# Substitutions in a nanobody designed against glucose-inhibited division protein B

The target is glucose-inhibited division protein B from an unclassified Veillonella.

Target sequence: MGLHKVTTLHGRAEDISHDSAHREAYDLVTSRAVARLPVLLEWALPYVKQNGYMVALKGAAYEEEMAEASKALKILKGSIEQVKPVQLPTLDDKRAIIYIKKTGVTPKLYPRKPKDIKTKPLV

Starting nanobody, numbered sequentially: QVQLVESGGGLVQSGDSLRLSCTASGRYPIVMYFGWYRQAPGKRRELVADIDVLQLANYADSVKGRFTISRDNTKDTVYLQMNSLKPEDTAVYYCNAHQIKSPHPYWGKGTQVTVSS

Predicted starting complex, target first:
């Protein structure tokens, strides 16, 4: 049986990912949080095992957010591996599911303190 | 190679419920999305429901409100809860799975669901 360690990010993600029991411990991290992609990457990638995945749903600005994320991906050791556009029956706007592979070890500095992540995103 | 094993089919009466399950096994990356399809004799295979890794689901109009798809990402298992079954739901039900960066989906061998009036 292929068993995966999975978590969904909510709340106090920054504090928990510094804990060795959680840091880079998950095969899959999912998120529906409403944050720009560079911020979301800093919250999520520290949880992801090397070669594991972070998966996020993004709204109509997803292409712009992907462009904004280049620096964050490099620093945090992630790579966008697949983008799946999705259509919701009740909405005309574009959405996409973004699959981000963890390509290496995130430096211990990250995630930074919550204030720094939000006010000085890795852009 | 990924292998898909369906279970939960059977013979039931109109109005009954059944729950199908399908587990992905073998060496594989995370399943991007699962789907349930069905094929009645003499008809084309049709999508019943699908669900992505974020639990976002889509349904065929003919089953909306009666069927519920769900998945357990820790076990790579997808479920189809089928309520208020009708004779028109009689078919072989197939699971499929799409892997990240795979050129084609994988299919199970199917499980028979038969609903008598």

All structures and binding changes described here are computational predictions, and none has been confirmed by measurement.

1. The first mutant combines p.Tyr28Ser, p.Leu54Ile and p.Lys101Gly, and by the model it is more likely to bind than the starting nanobody. In CDR2, binder Leu54 lies against target Thr30, Val55, Leu57 and Ile97. Isoleucine keeps Thr30, Ile97 and a backbone hydrogen bond to target Arg32, while trading Val55 and Leu57 for packing against Ser31 and Arg32. Binder residue 28, in CDR1, only grazes the target before and after, and Gly101, in CDR3, gives up the lysine's packing against target Glu81 and backbone hydrogen bond to Gln82. The branching of isoleucine may suit this surface, but no substitution can be credited alone. This mutant becomes the template, the design on which new mutants are built.

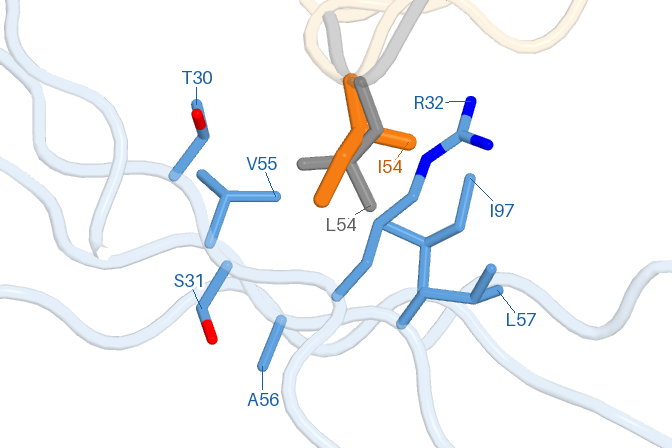
Binder p.Leu54Ile, with the old side chain gray, the new one orange, and target residues including Thr30, Arg32 and Ile97 blue. Each close-up shows one of several predicted models, with close polar atoms joined by dashes; the text counts only contacts that most of the models share.

2. Adding p.Ile54Thr and p.Gly101Pro gives a large predicted loss. The nanobody can no longer be placed reliably, so any explanation rests on the template's contacts. Threonine is branched like isoleucine, but would bring a hydroxyl toward nonpolar target Ile97. Proline restricts the CDR3 backbone where glycine only brushes target Glu81 and Gln82. Either effect could contribute.

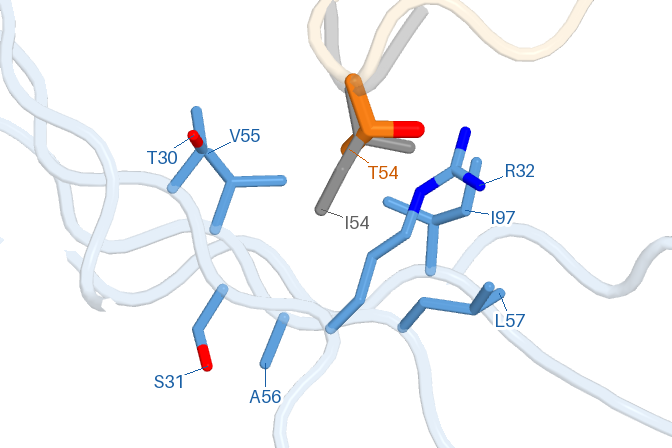
Binder p.Ile54Thr, laid onto the template's pose, near target Thr30, Arg32 and Ile97.

3. With p.Met32Tyr, p.Tyr33Trp and p.Val53Leu, the nanobody is far less likely to bind, by the model. In the template, binder Met32 meets target Gln82 and Tyr99, binder Tyr33 meets target Lys84, and binder Val53 sits among target Leu28, Val55 and Tyr99. All three replacements are larger, so crowding is plausible, although there is no dependable mutant complex in which to check it.

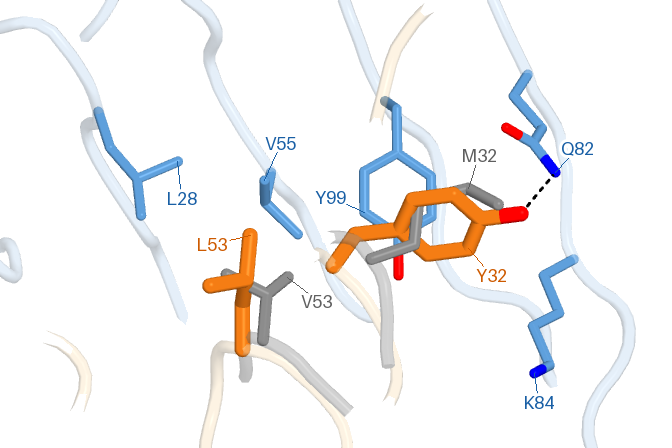
Binder p.Val53Leu and p.Met32Tyr with target Leu28, Val55, Gln82, Lys84 and Tyr99.

4. The substitutions p.Ser28Pro, p.Leu56Phe and p.Ile100Glu make the modelled interface deteriorate sharply, leaving its arrangement uncertain. Binder Ser28 and Leu56 make only glancing contacts in the template, whereas Ile100 rests against target Tyr53 and Tyr99. A carboxylate is costly to remove from water, which makes glutamate beside these rings a likely contributor, though the other two substitutions are not excluded.

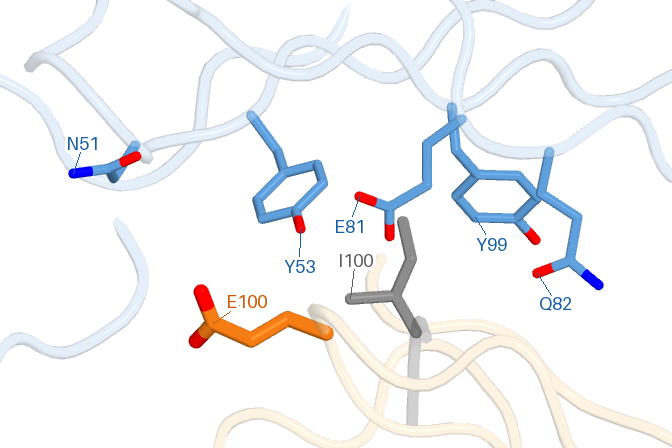
Binder p.Ile100Glu near target Tyr53, Glu81 and Tyr99.

5. Combining p.Ser28Tyr, p.Ile54Phe and p.Ile100Glu produces a large predicted loss, with no trustworthy placement. Binder Tyr28 is accommodated in the starting design and so is the weakest suspect. Phenylalanine may be too bulky for the space that binder Ile54 occupies between target Thr30 and Ile97, and glutamate again takes a nonpolar partner from the two target tyrosines.

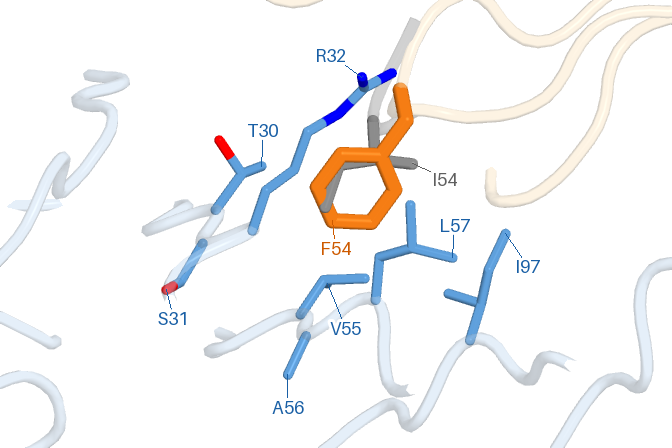
Binder p.Ile54Phe among target Thr30, Val55, Leu57 and Ile97.

6. The mutant carrying p.Ser28Gly and p.Asp52Gly is, by the model, much less likely to bind. Its position on the target is unresolved. Glycine removes the side chain that binder Asp52 lays against target Ile97, as well as that of Ser28, which skims target His4. Two new glycines may also loosen CDR1 and CDR2, raising the cost of ordering them on binding.

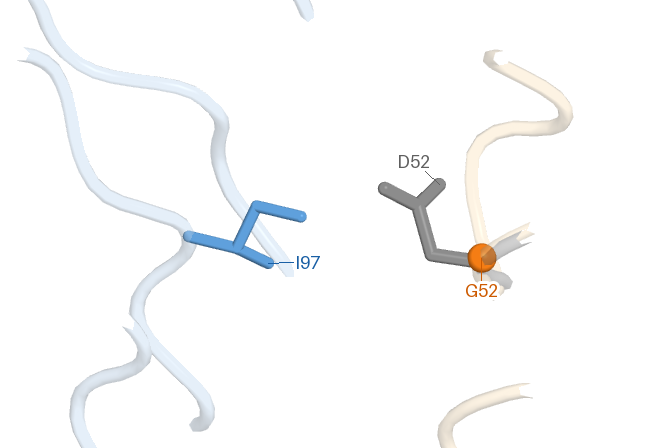
Binder p.Asp52Gly beside target Ile97, superimposed on the template's pose.

7. For p.Asp52Asn, p.Ile54Thr and p.Ile100Leu together, the predicted loss is large. Each roughly preserves size or shape, yet no convincing complex emerges. In the template, binder residues 52 and 54 both touch target Ile97, and residue 100 touches target Tyr53 and Tyr99. Threonine also appears in mutant 2, which suggests, without proving, that position 54 needs a nonpolar side chain.

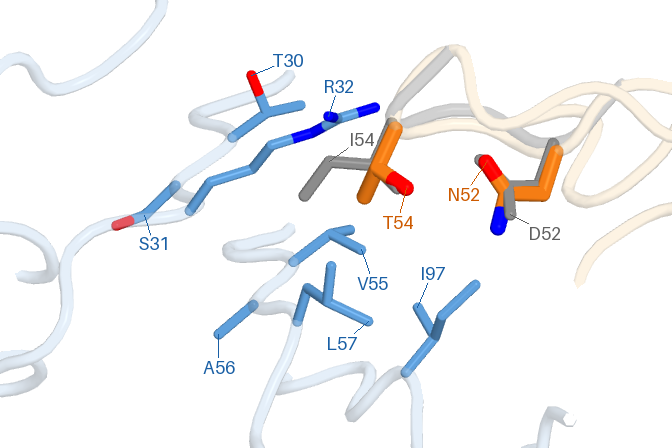
Binder p.Ile54Thr and p.Asp52Asn, laid onto the template's pose, near target Thr30, Arg32 and Ile97.

8. On introducing p.Val53Leu and p.Leu56Ala, the modelled interface deteriorates severely. No reliable geometry remains. Alanine shortens a side chain that has only light contact with target Arg32 and Val86, while leucine lengthens one already fitted against target Leu28, Val55 and Tyr99. Taken with mutant 3, this hints that compact valine suits binder position 53, although leucine is never tested there alone.

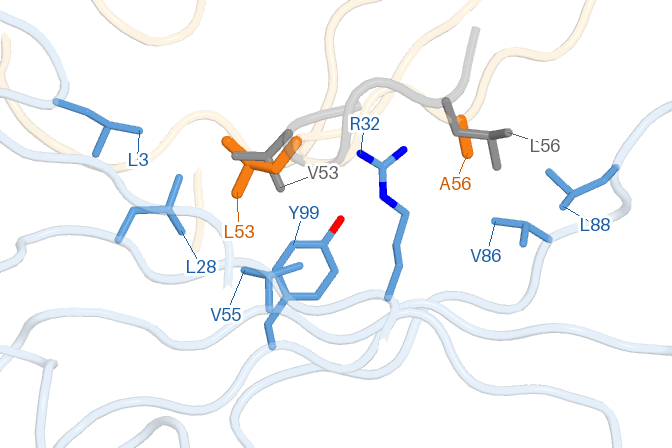
Binder p.Val53Leu and p.Leu56Ala with target Leu28, Arg32, Val55, Val86 and Tyr99.

9. Together, p.Ile30Arg, p.Tyr33Arg and p.Ile54Ser bring a large predicted loss and an undefined binding orientation. In the template, binder Ile30 leans on target His4 and Leu28, and binder Tyr33 on target Lys84. The arginines would thus put positive charge beside a leucine and a lysine, while serine would withdraw much of the packing at position 54. All three are plausible liabilities.

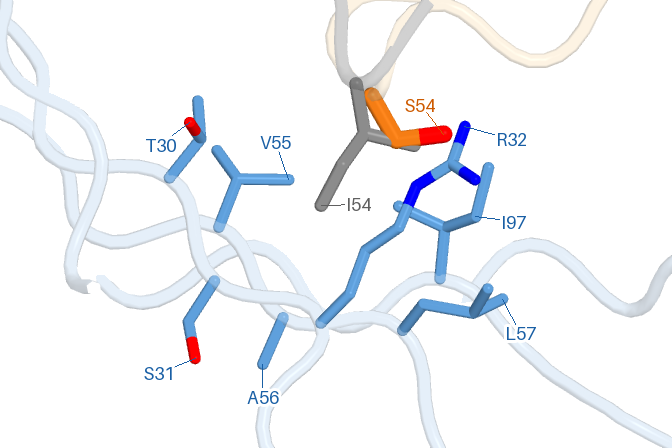
Binder p.Ile54Ser, superimposed on the template's pose, near target Thr30, Ser31 and Ile97.

10. The pair p.Pro29Ile and p.Met32Phe leaves the nanobody far less likely to bind, by the model, with no settled position. Binder Pro29 has no persistent target contact, but its ring may help shape CDR1. Flexible Met32 may also conform to target Gln82 and Tyr99 better than a rigid aromatic group does. Mutant 1 remains the template.

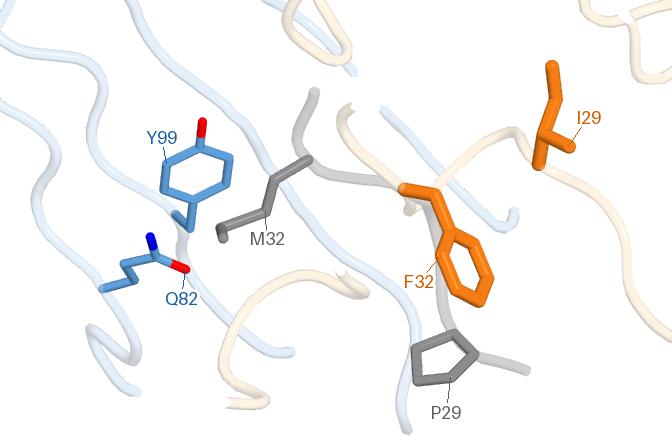
Binder p.Met32Phe and p.Pro29Ile with target Gln82 and Tyr99.

11. The pair p.Asp52Tyr and p.Gln55Leu gives a predicted gain. Binder Asp52 reaches only target Ile97, whereas tyrosine spans Lys84, Val86 and Ile97. Binder residue 55 just brushes target Arg32 in either form. Elsewhere, binder Ile54 gains target Val55 and binder Leu56 gains target Val86, while binder Tyr33 and Val53 lose target Lys84 and Tyr99, respectively. An aromatic ring can cover aliphatic side chains, including the stem of a lysine, so tyrosine is the likelier cause, though its effect is not isolated. Both substitutions enter the template.

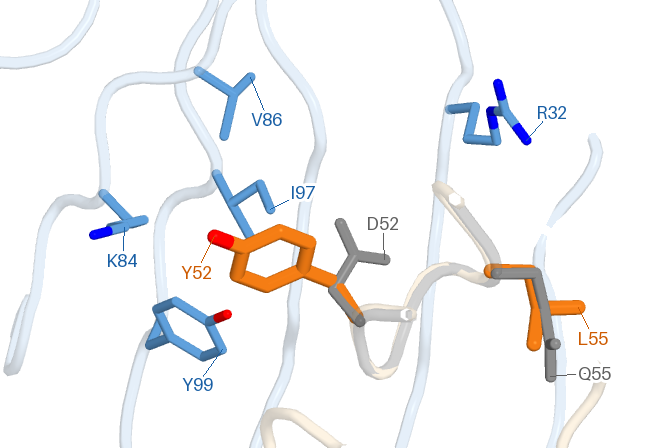
Binder p.Asp52Tyr and p.Gln55Leu with target Arg32, Lys84, Val86 and Ile97.

12. With p.Ala57Thr and p.His98Glu, the modelled interface deteriorates relative to the new template. Neither original residue holds a steady contact. Threonine adds none, and glutamate only grazes target Lys84 despite their opposite charges. Binder Ile54 picks up target Arg32 and Ala56 but loses Thr30, so the cost may come indirectly from a rearrangement of CDR2.

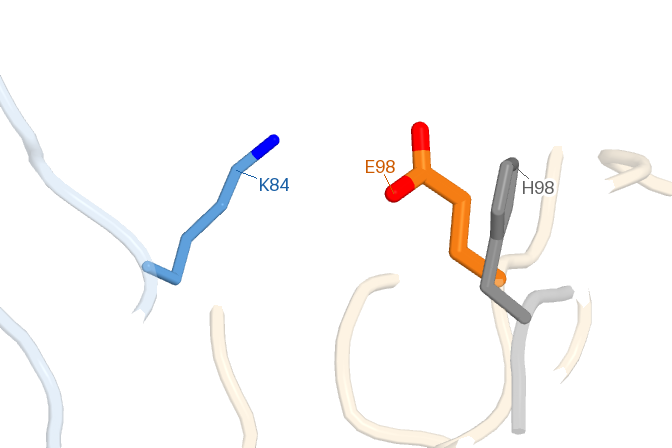
Binder p.His98Glu near target Lys84.

13. Introducing p.Tyr33Asp and p.Pro103Gly causes a large predicted loss. Binder Tyr33 has no lasting contact in this template, while aspartate forms a salt bridge with target Lys84 and a hydrogen bond to Tyr99. Binder residue 103 stays out of contact. However, the nanobody shifts: its Val31 gains target Tyr53, its Ile30 leaves target His4 and Leu28, and its Met32 leaves target Tyr99. The new polar bonds apparently fail to repay the lost packing, and a more flexible CDR3 may add to the cost.

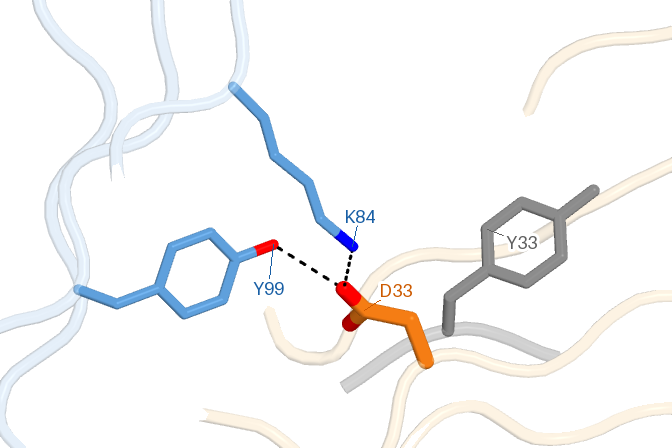
Binder p.Tyr33Asp with target Lys84 and Tyr99.

14. The mutant with p.Ala57Thr and p.His104Glu is less likely to bind, by the model. Neither position engages the target steadily before or after, but binder Val53 loses target Leu28 and binder Asn73 loses target Val6. Threonine is shared with mutant 12 and may be responsible, although direct contacts do not explain the result.

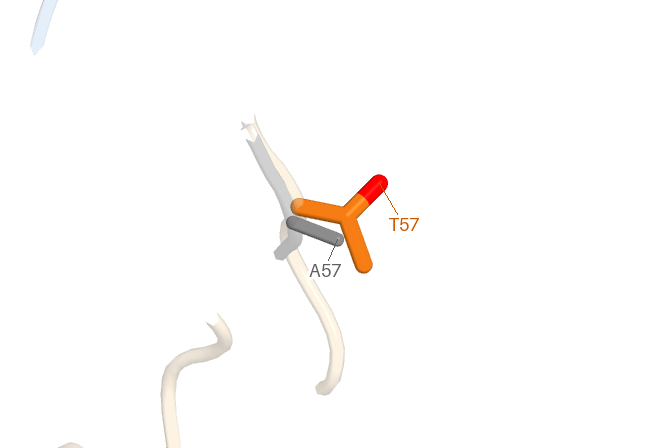
Binder p.Ala57Thr, with no target residue close enough to draw.

15. When p.Val31Phe, p.Gln99Asp and p.Pro105Gln are combined, the modelled interface deteriorates greatly, and no credible placement is found. None of these binder positions has a stable target contact in the template, so contacts offer no explanation. Two of them adjoin the interface residues Ile30, Met32 and Ile100 of the binder, and altered loop shape is one possibility.

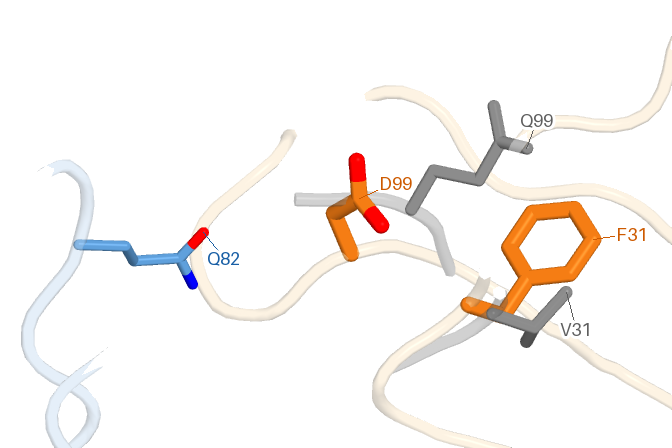
Binder p.Gln99Asp and p.Val31Phe, laid onto the template's pose, with target Gln82.

16. Exchanging isomers through p.Ile54Leu and p.Leu55Ile yields a large predicted loss and an unresolved complex. In the template, binder Ile54 nestles among target Thr30, Val55, Leu57 and Ile97, while Leu55 scarcely reaches target Arg32. Composition is unchanged, which points to side-chain branching. Because Leu54 packs in the starting design, the difficulty may lie with Ile55, or with leucine in its altered surroundings.

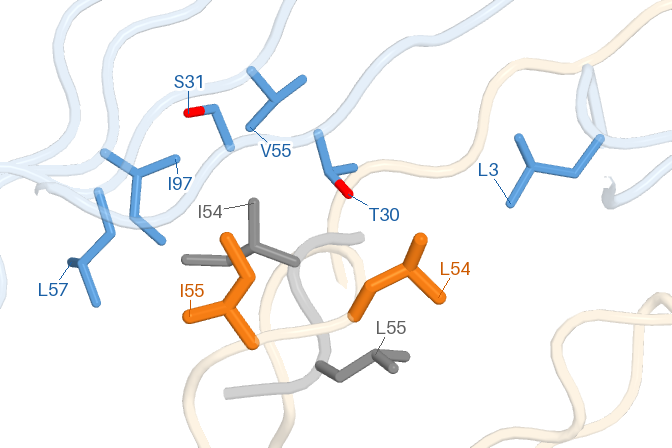
Binder p.Ile54Leu and p.Leu55Ile near target Thr30, Val55, Leu57 and Ile97.

17. With p.Met32Phe and p.Gly101Pro, the model rates binding as far less likely. Phenylalanine keeps the methionine's contact with target Tyr99 and adds Tyr53, and proline lightly touches target Tyr53 and Glu81 where glycine has no steady contact. Meanwhile, binder Tyr52 loses target Val86 and binder Val53 loses target Leu28. The added contacts seem to come at the expense of more valuable CDR2 packing, and the template is retained.

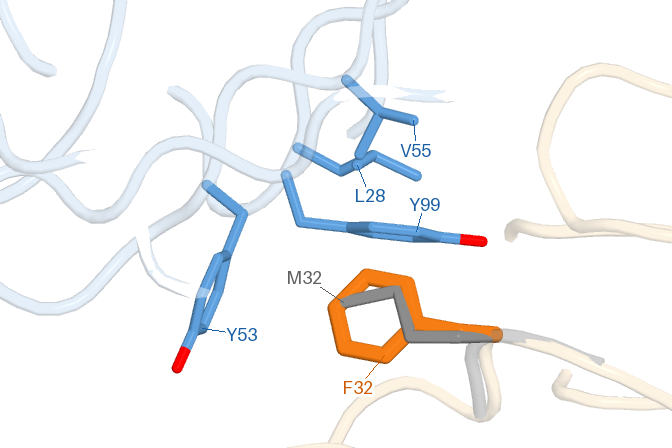
Binder p.Met32Phe with target Leu28, Tyr53, Val55 and Tyr99.

The best design overall is mutant 11, carrying p.Tyr28Ser, p.Asp52Tyr, p.Leu54Ile, p.Gln55Leu and p.Lys101Gly. By the model it is far more likely to bind than the starting nanobody, and its interface is predicted with moderate confidence.

Final sequence: QVQLVESGGGLVQSGDSLRLSCTASGRSPIVMYFGWYRQAPGKRRELVADIYVILLANYADSVKGRFTISRDNTKDTVYLQMNSLKPEDTAVYYCNAHQIGSPHPYWGKGTQVTVSS

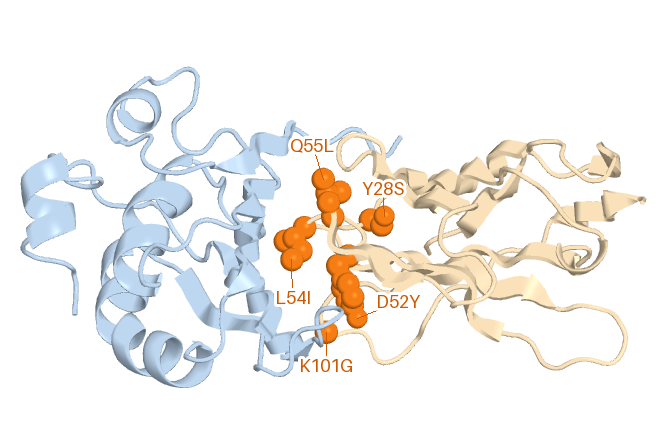
The final complex, with the target pale blue, the binder pale orange, and side chains that differ from the start as orange spheres.

The predictions favor a binder that covers the largely nonpolar face of the target's strands with closely fitted side chains. CDR2 supplies the center: aromatic Tyr52 over target Lys84, Val86 and Ile97; compact Val53 against target Leu28 and Val55; branched Ile54 among target Thr30, Val55, Leu57 and Ile97; and aliphatic Leu56 on target Val86 and Leu88.

Around this center, the predictions favor keeping nonpolar binder Ile30 against target His4 and Leu28, and binder Met32 and Ile100 against target Tyr99, with Ile100 also reaching Tyr53 and Glu81. The framework provides a polar edge, where Asn73 and Thr74 rest on target Val6, and Asp76 and the backbone of Thr74 form hydrogen bonds with target His4.

The computed results disfavor polar or aromatic residues at binder position 54, larger ones at 32 and 53, and charge at 30, 33 or 100. They also caution against adding or removing loop prolines, and against gaining a salt bridge or peripheral contact at the expense of existing packing. Since every mutant carries several substitutions, each of these preferences is an inference from combinations.